Q: Which surface of the target does this nanobody cover? The target is a YokE-like PH domain-containing protein from the DPANN group.

Target sequence: MNKTQERALNWLIQEGHKKQDITFKQSSPCFFIKDKKYDVKRLYGNQIIFYNNQYKQLKKFPNTTILVFRDNESSPYQKINFSEIKDLPSRYKDIEINWVDISTQVRTLRISDKTKERLQEHGKMGEDFDNLINRLLDTLEKHERKK

Starting nanobody: QVQLQESGGGLVQAGGSLTLSCAVSGLTSSINAVGWFRQAPGKEREFVAAINWSGGSTYYTDSVKGRFTISRDNAKNTVFLQMNSLKPEDTAVYYCAASRNKLFGLVGLRSAYDYWGQGTQVTVSS

Folding the sequences together gives this model.
């Protein structure tokens, strides 16, 4: 559970839900309370980002409530049903809805030469940095779950 | 936490006027927008108008622009919907609603609203 999801859990409890009635899943939607489903997003300026895999999952649960948090705020900046935003244009009024295909999205990282060399020391033949970093993160995440 | 009470509904002839009121009480400091929705028999609840609680900005659905005016009396925590040039197609139950959402651009969407009144009937005869 990330920090924004923890804030959403606390807010759901403040709204009167009992913690024992709230099921968390590492998915979209991420919270389940009886018939109600919630997903959690962060707001960057006026932008809400939906990745393609999240969109596909949320289409199966169109009545999911999207809780959008700004910065470190303890309550949602926006609360809206997925069924009402899924078909909006990307620029709608004072908000931007960005639909991102994470499988094709490429970003650059600014890292020192020393950090790059340390990464390369763990590399395997034919492995690019994306594959290397993901493999290292998978290993770390397995270790943290065992603790 | 927030209660909404509509009043002012009734029967009026086509071309007539009616003023709806929405009294907002309770934890009103959490409210960022108040809106009016309406529901005709057999139809879904649809957005009519909204007002920003702090800035007074207004937003209207196209079918009521120029005929309806939303306003707020800050001293009394009351929101008004002045309805002029009423048509039979304006016949519906009118609901007042309040939102804690901070972006005003989504106030036309039903799920943006946390608190709802019980509704007041408006009937426009031909």
């Amino acid at each position: 559970m990330n920090k924004t999801q923890e804030r959403a859990l606390n807010w759901l409890i403040q709204e009167g839900h009992k913690k024992q009635d709230i099921t968390f899943k590492q998915s979209s939607p991420c919270f389940f309370i009886k018939d109600k489903k919630y997903d959690v997003k962060r707001l960057y300026g006026n932008q809400i980002i939906f990745y393609n895999n999240q969109y596909k999952q949320l289409k199966k649960f169109p009545n999911t409530t999207i809780l959008v948090f700004r910065d470190n705020e303890s309550s949602p900046y926006q609360k809206i049903n997925f069924s009402e935003i899924k078909d909006l244009p990307s620029r709608y009024k004072d908000i931007e809805i960005n639909w991102v295909d994470i499988s094709t999205q490429v970003r650059t990282l600014r890292i020192s030469d020393k950090t790059k060399e340390r990464l390369q020391e763990h590399g395997k033949m034919g492995e690019d940095f994306d594959n290397l970093i993901n493999r290292l993160l998978d290993t770390l995440e397995k270790h943290e779950r065992k603790k | 936490q927030v209660q909404l009470q509509e009043s002012g509904g009734g029967l009026v002839q086509a071309g007539g006027s009616l003023t709806l009121s929405c009294a907002v009480s309770g934890l009103t400091s959490s409210i960022n927008a108040v809106g009016w929705f309406r529901q005709a028999p057999g139809k879904e609840r649809e957005f009519v108008a909204a007002i920003n609680w702090s800035g007074g900005s207004t937003y209207y659905t196209d079918s009521v622009k120029g005929r309806f005016t939303i306003s707020r009396d800050n001293a009394k925590n009351t929101v008004f919907l002045q309805m002029n040039s009423l048509k039979p197609e304006d016949t519906a139950v009118y609901y007042c609603a309040a939102s804690r959402n901070k972006l005003f651009g989504l106030v036309g969407l039903r799920s943006a609203y946390d608190y709802w009144g019980q509704g007041t009937q408006v009937t426009v005869s031909s």

A: It covers the target's strand from Y77 to N81, the helix residue E84, and loop residues including L43 and Y92 to I95. Nearly all the contact comes from the binder's CDR3 loop. Every structure and binding effect discussed here is predicted by computation, not measured at the bench.

Q: Call the best design at any point the template, beginning with this sequence. What does K102L do?

A: Binder K102 rests against target Y77, and their backbones share a hydrogen bond. With leucine, predicted affinity falls sharply, and no reliable binding arrangement emerges. Leucine has the same backbone groups, so the loss probably traces to the side chain, perhaps lysine's flexibility or charge.

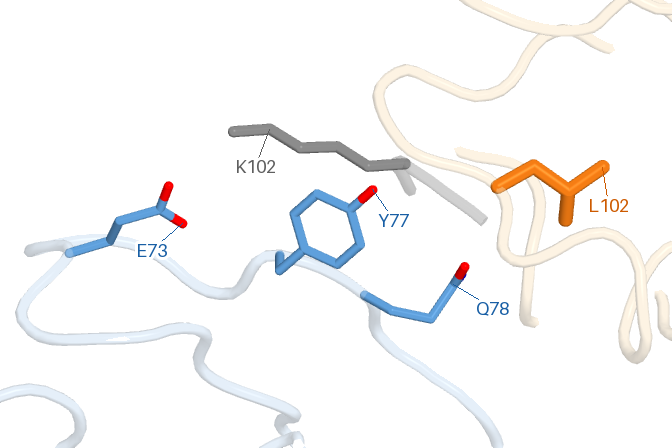
K102L is shown near target E73, Y77 and Q78, with the old side chain gray, the new one orange and target residues blue. In every panel, a dashed line is a polar contact in that particular model; the discussion ignores those that don't recur across predictions.

Q: What about K102R together with Y113M?

A: K102 has that contact with target Y77, while binder Y113 only grazes target K79. The pair ranks far lower than the template and cannot be placed with confidence. Keeping the positive charge at 102 is not enough in this combination, though either substitution could be responsible.

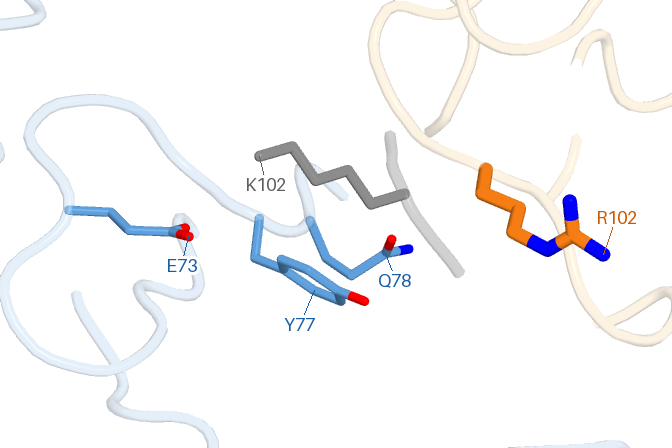
K102R is laid onto the template's pose near target E73, Y77 and Q78.

Q: And L103T with L109V?

A: Binder L103 sits against target L43, Y77, Q78 and I95, with a hydrogen bond from its backbone to Q78. Binder L109 lies on target I80 and E84. This design is predicted to bind much more weakly, and its position is uncertain. Both side chains get shorter and one turns polar, which plausibly costs hydrophobic contact, but their effects cannot be separated.

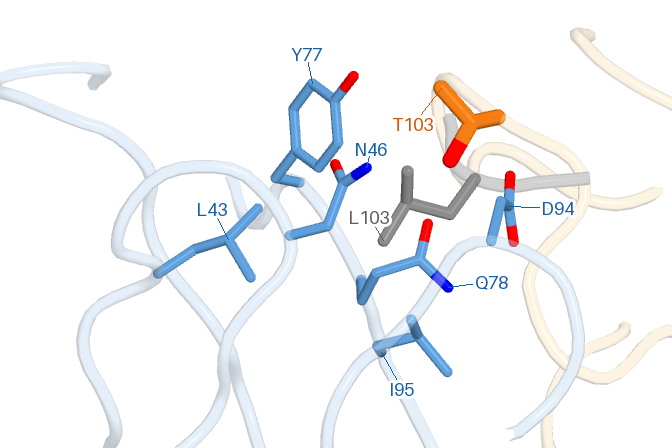
L103T is overlaid on the template's pose among target L43, N46, Y77, Q78, D94 and I95.

Q: How does N101D with D114Y fare?

A: Binder N101 touches target Q78 and K79 and hydrogen bonds to the K79 backbone. Binder D114 forms a salt bridge with that same lysine. The modelled interaction gets far weaker, leaving no dependable complex. Aspartate lacks asparagine's hydrogen bond donor and tyrosine lacks a negative charge, so either could upset the contacts around K79.

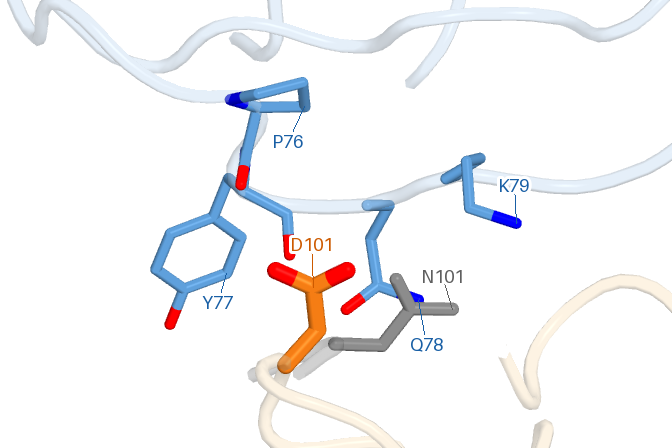
N101D is placed on the template's pose beside target P76, Y77, Q78 and K79.

Q: What happens with A112L?

A: Binder A112 lightly brushes target K79 and I80. Predicted affinity is much lower with leucine, and the binder has no clear placement. There may be too little room beside the strand for a large side chain.

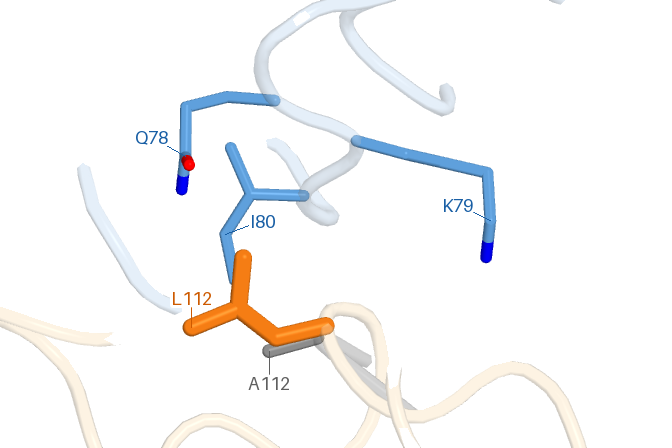
A112L is laid onto the template's pose next to target Q78, K79 and I80.

Q: And R110P?

A: Binder R110 hydrogen bonds to target E84 through its backbone. The proline design ranks far lower, without a trustworthy structure of the complex. Proline has no backbone NH to donate and restricts the shape of a loop, so it likely removes that bond or distorts this part of CDR3.

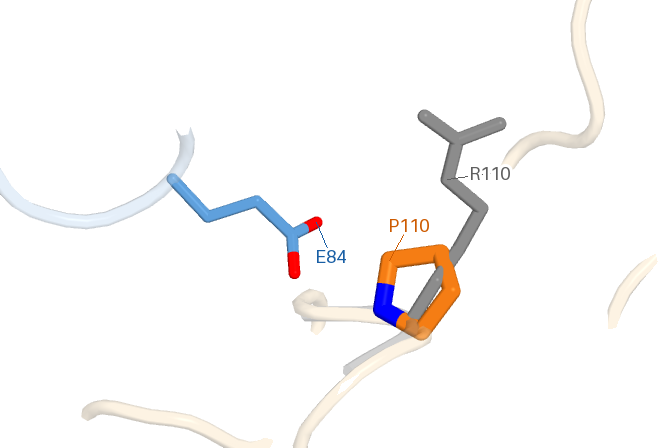
R110P is overlaid on the template's pose beside target E84.

Q: What does K102W do?

A: It replaces the lysine that lies along target Y77. Predicted affinity falls steeply, and the binding geometry is unresolved. Since leucine and tryptophan both fare poorly, hydrophobic bulk seems no replacement for a slender, charged side chain here.

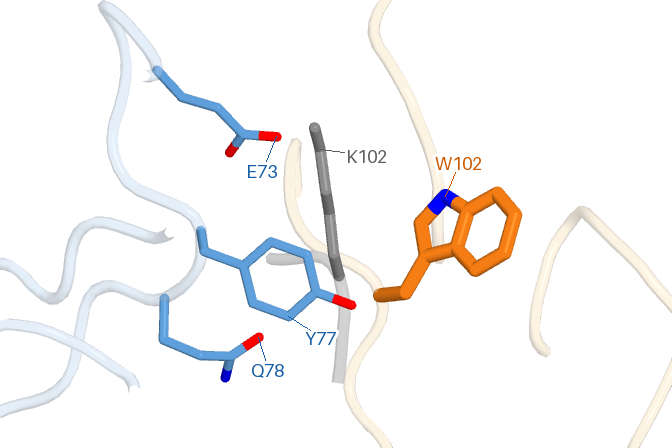
K102W is placed on the template's pose near target E73, Y77 and Q78.

Q: What about Y113S?

A: Binder Y113 makes only glancing contact with target K79. With serine, the binder is predicted to bind far more weakly and cannot be positioned reliably. So slight a contact does not explain the loss, although the ring might support the binder's own loop.

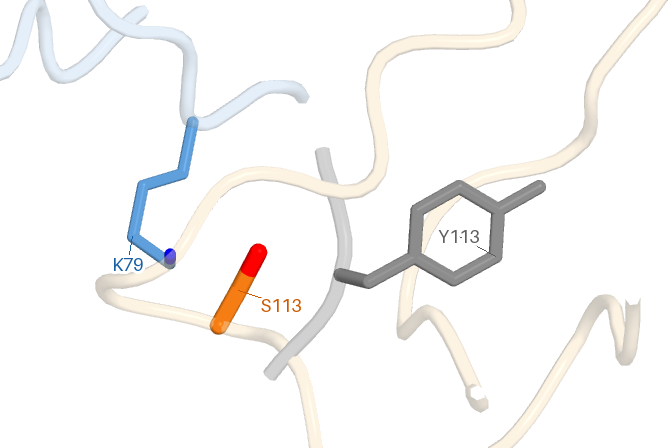
Y113S is laid onto the template's pose near target K79.

Q: And Y113F, which keeps the ring?

A: This removes just the hydroxyl from the tyrosine that skims target K79. The design ranks much lower, also with no credible placement, so a ring alone is insufficient. The whole tyrosine may help shape CDR3, but the contacts with the target do not show this.

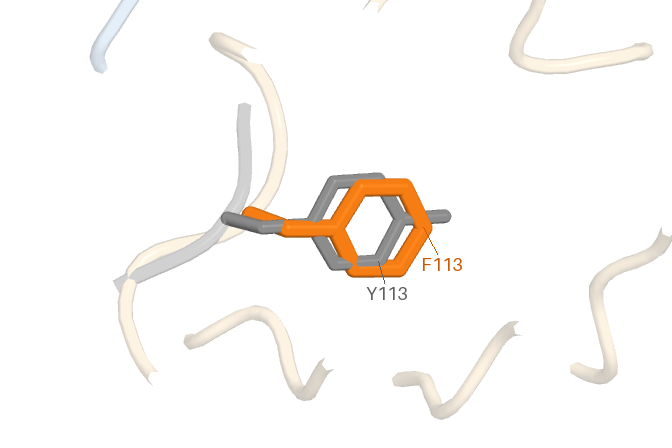
Y113F is shown with no target residue close enough to be drawn.

Q: How does D114V do?

A: Binder D114 is the salt bridge partner of target K79. With valine, the modelled interaction gets much weaker and the arrangement is uncertain. This substitution comes alone, so it points to the aspartate itself. Loss of the charge pair would also fit the earlier design containing D114Y.

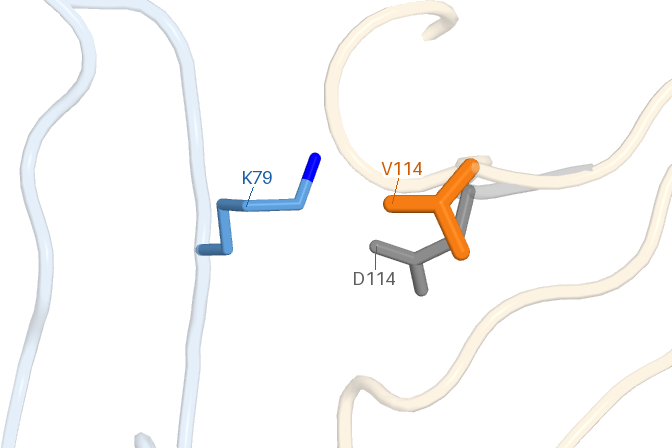
D114V is overlaid on the template's pose beside target K79.

Q: What happens with G105E?

A: Binder G105 hydrogen bonds through its backbone to target D94. Predicted affinity rises, and this design becomes the template. The backbone of E105 bonds to target K93 instead, and the residue lies against K93, D94 and I95.

The added contact may outweigh several apparent costs. The glutamate sits near the like charge of target D94, binder Y59 loses its hydrogen bond to target K93, and binder L106 comes off target I95.

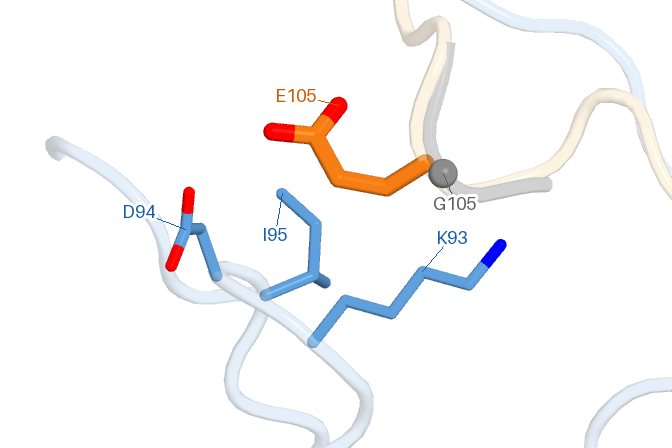
G105E is shown with target K93, D94 and I95.

Q: On that template, what about R100E with E105G?

A: Binder R100 forms a salt bridge with target E15, and E105 has the contacts with target K93 to I95 just described. The design is predicted to bind more tightly and takes over as the template. E100 only grazes target K79, and G105 recovers its backbone bond to target D94. Binder N101 gains a hydrogen bond to target K79, and binder L103 regains contact with target L43.

With glycine restored, R100E is the sole difference from the starting nanobody, so it accounts for the gain over that sequence despite giving up a salt bridge. A negative charge may suit the neighborhood of target K79 better than a positive one. Glutamate at both 100 and 105 is untested.

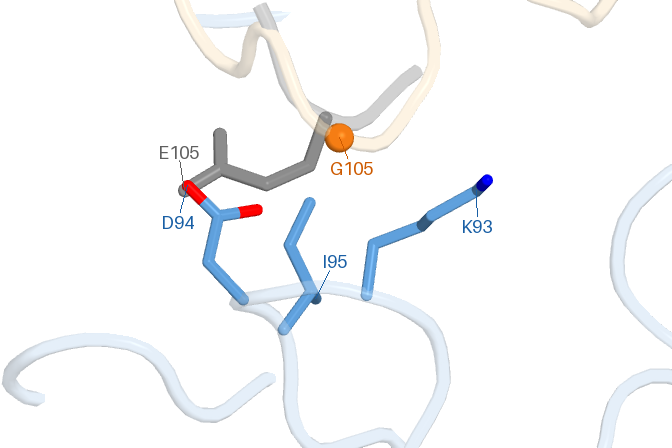
E105G is shown with target K93, D94 and I95.

Q: What does A112V do?

A: In this template, binder A112 makes faint contact with target Q78, K79, I80 and E84. Predicted affinity is lower with valine, so alanine stays. V112 presses on target I80, but binder L109 loses its own contact with I80. Binder L103 also leaves target L43, and binder N101 loses its new hydrogen bond to target K79. As with leucine here, extra bulk probably nudges the loop out of place.

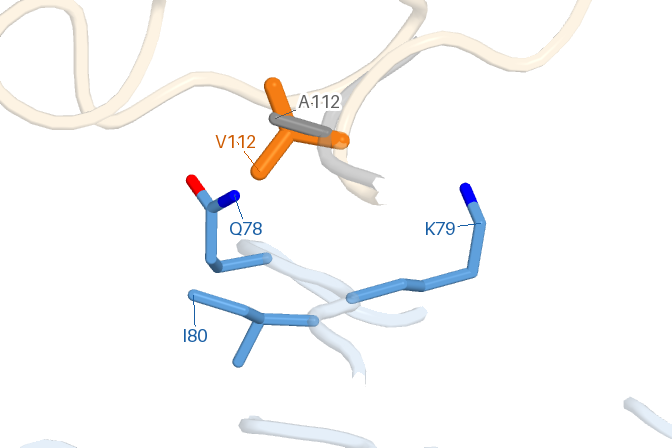
A112V is shown beside target Q78, K79 and I80.

Q: And L109K?

A: Binder L109 rests on target I80 and E84. The lysine design ranks far lower than the template and yields no reliable complex. Although E84 offers an opposite charge, this spot seems to need a hydrophobic side chain against I80. The earlier design containing L109V leaves open whether leucine's length matters too.

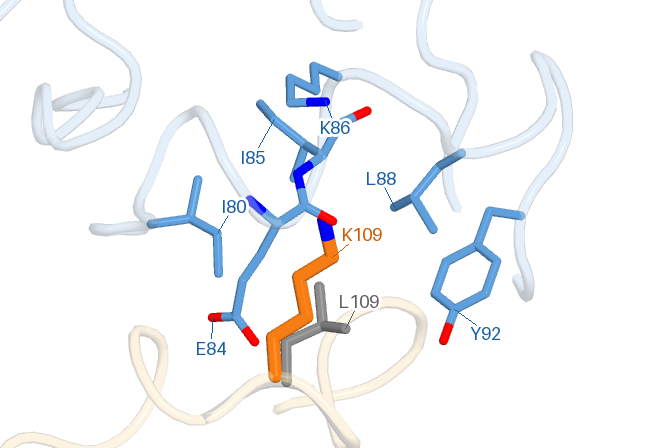
L109K is laid onto the template's pose among target I80, E84, I85, K86, L88 and Y92.

Q: What about L103F?

A: Binder L103 contacts target L43, Y77, Q78 and I95, and its backbone bonds to Q78. The modelled interaction gets stronger with phenylalanine, and the substitution is kept. F103 retains those contacts and also reaches target N46 and D94, while the backbone of binder F104 gains a hydrogen bond to D94. The larger ring likely fills this patch more completely, enough to offset binder K102 now lying near the like charge of target R70.

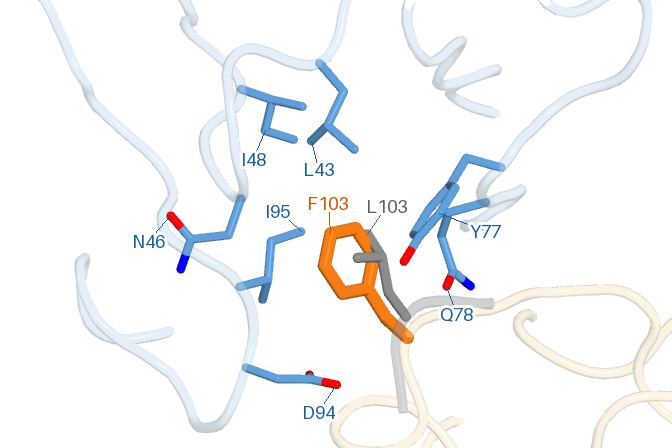
L103F is shown among target L43, N46, I48, Y77, Q78, D94 and I95.

Q: Which design ranks highest overall?

A: The one carrying R100E and L103F, whose predicted affinity is far higher than the starting nanobody's and whose interface is modelled with confidence.

Its sequence: QVQLQESGGGLVQAGGSLTLSCAVSGLTSSINAVGWFRQAPGKEREFVAAINWSGGSTYYTDSVKGRFTISRDNAKNTVFLQMNSLKPEDTAVYYCAASENKFFGLVGLRSAYDYWGQGTQVTVSS

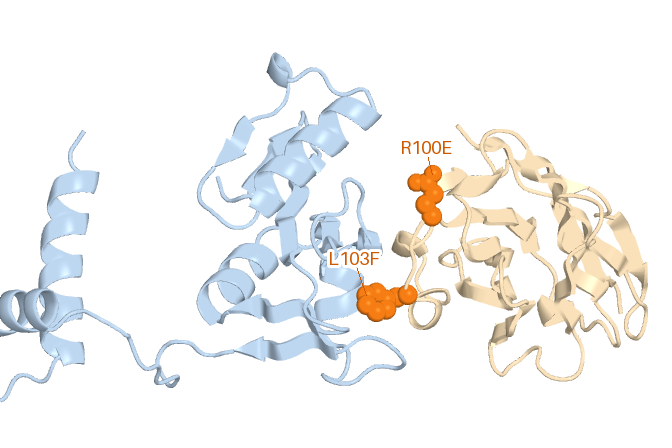
The whole final complex is shown with the target pale blue, the binder pale orange and the side chains that differ from the start as orange spheres.

Q: So what does this target want from a binder?

A: The predictions favor a CDR3 that lies along the target's strand from Y77 to N81 and sets hydrophobic side chains beside it. That means phenylalanine at 103 against target L43, Y77 and I95, and leucine at 109 against target I80. Near target K79, they favor acidic residues at binder positions 100 and 114, with N101 supplying hydrogen bonds.

Binder L106 covers target Y92 and I95, and binder S111 hydrogen bonds to target N81 and E84, though neither position is varied. Backbone hydrogen bonds from binder 102 to 105 and from 110 add to the interface, and position 105 accommodates glycine or, at least alongside R100, glutamate.

The predictions also favor keeping binder K102, Y113 and a small residue at 112. They weigh against hydrophobic replacements at 102, lysine at 109, proline at 110, added bulk at 112 and loss of the acid at 114.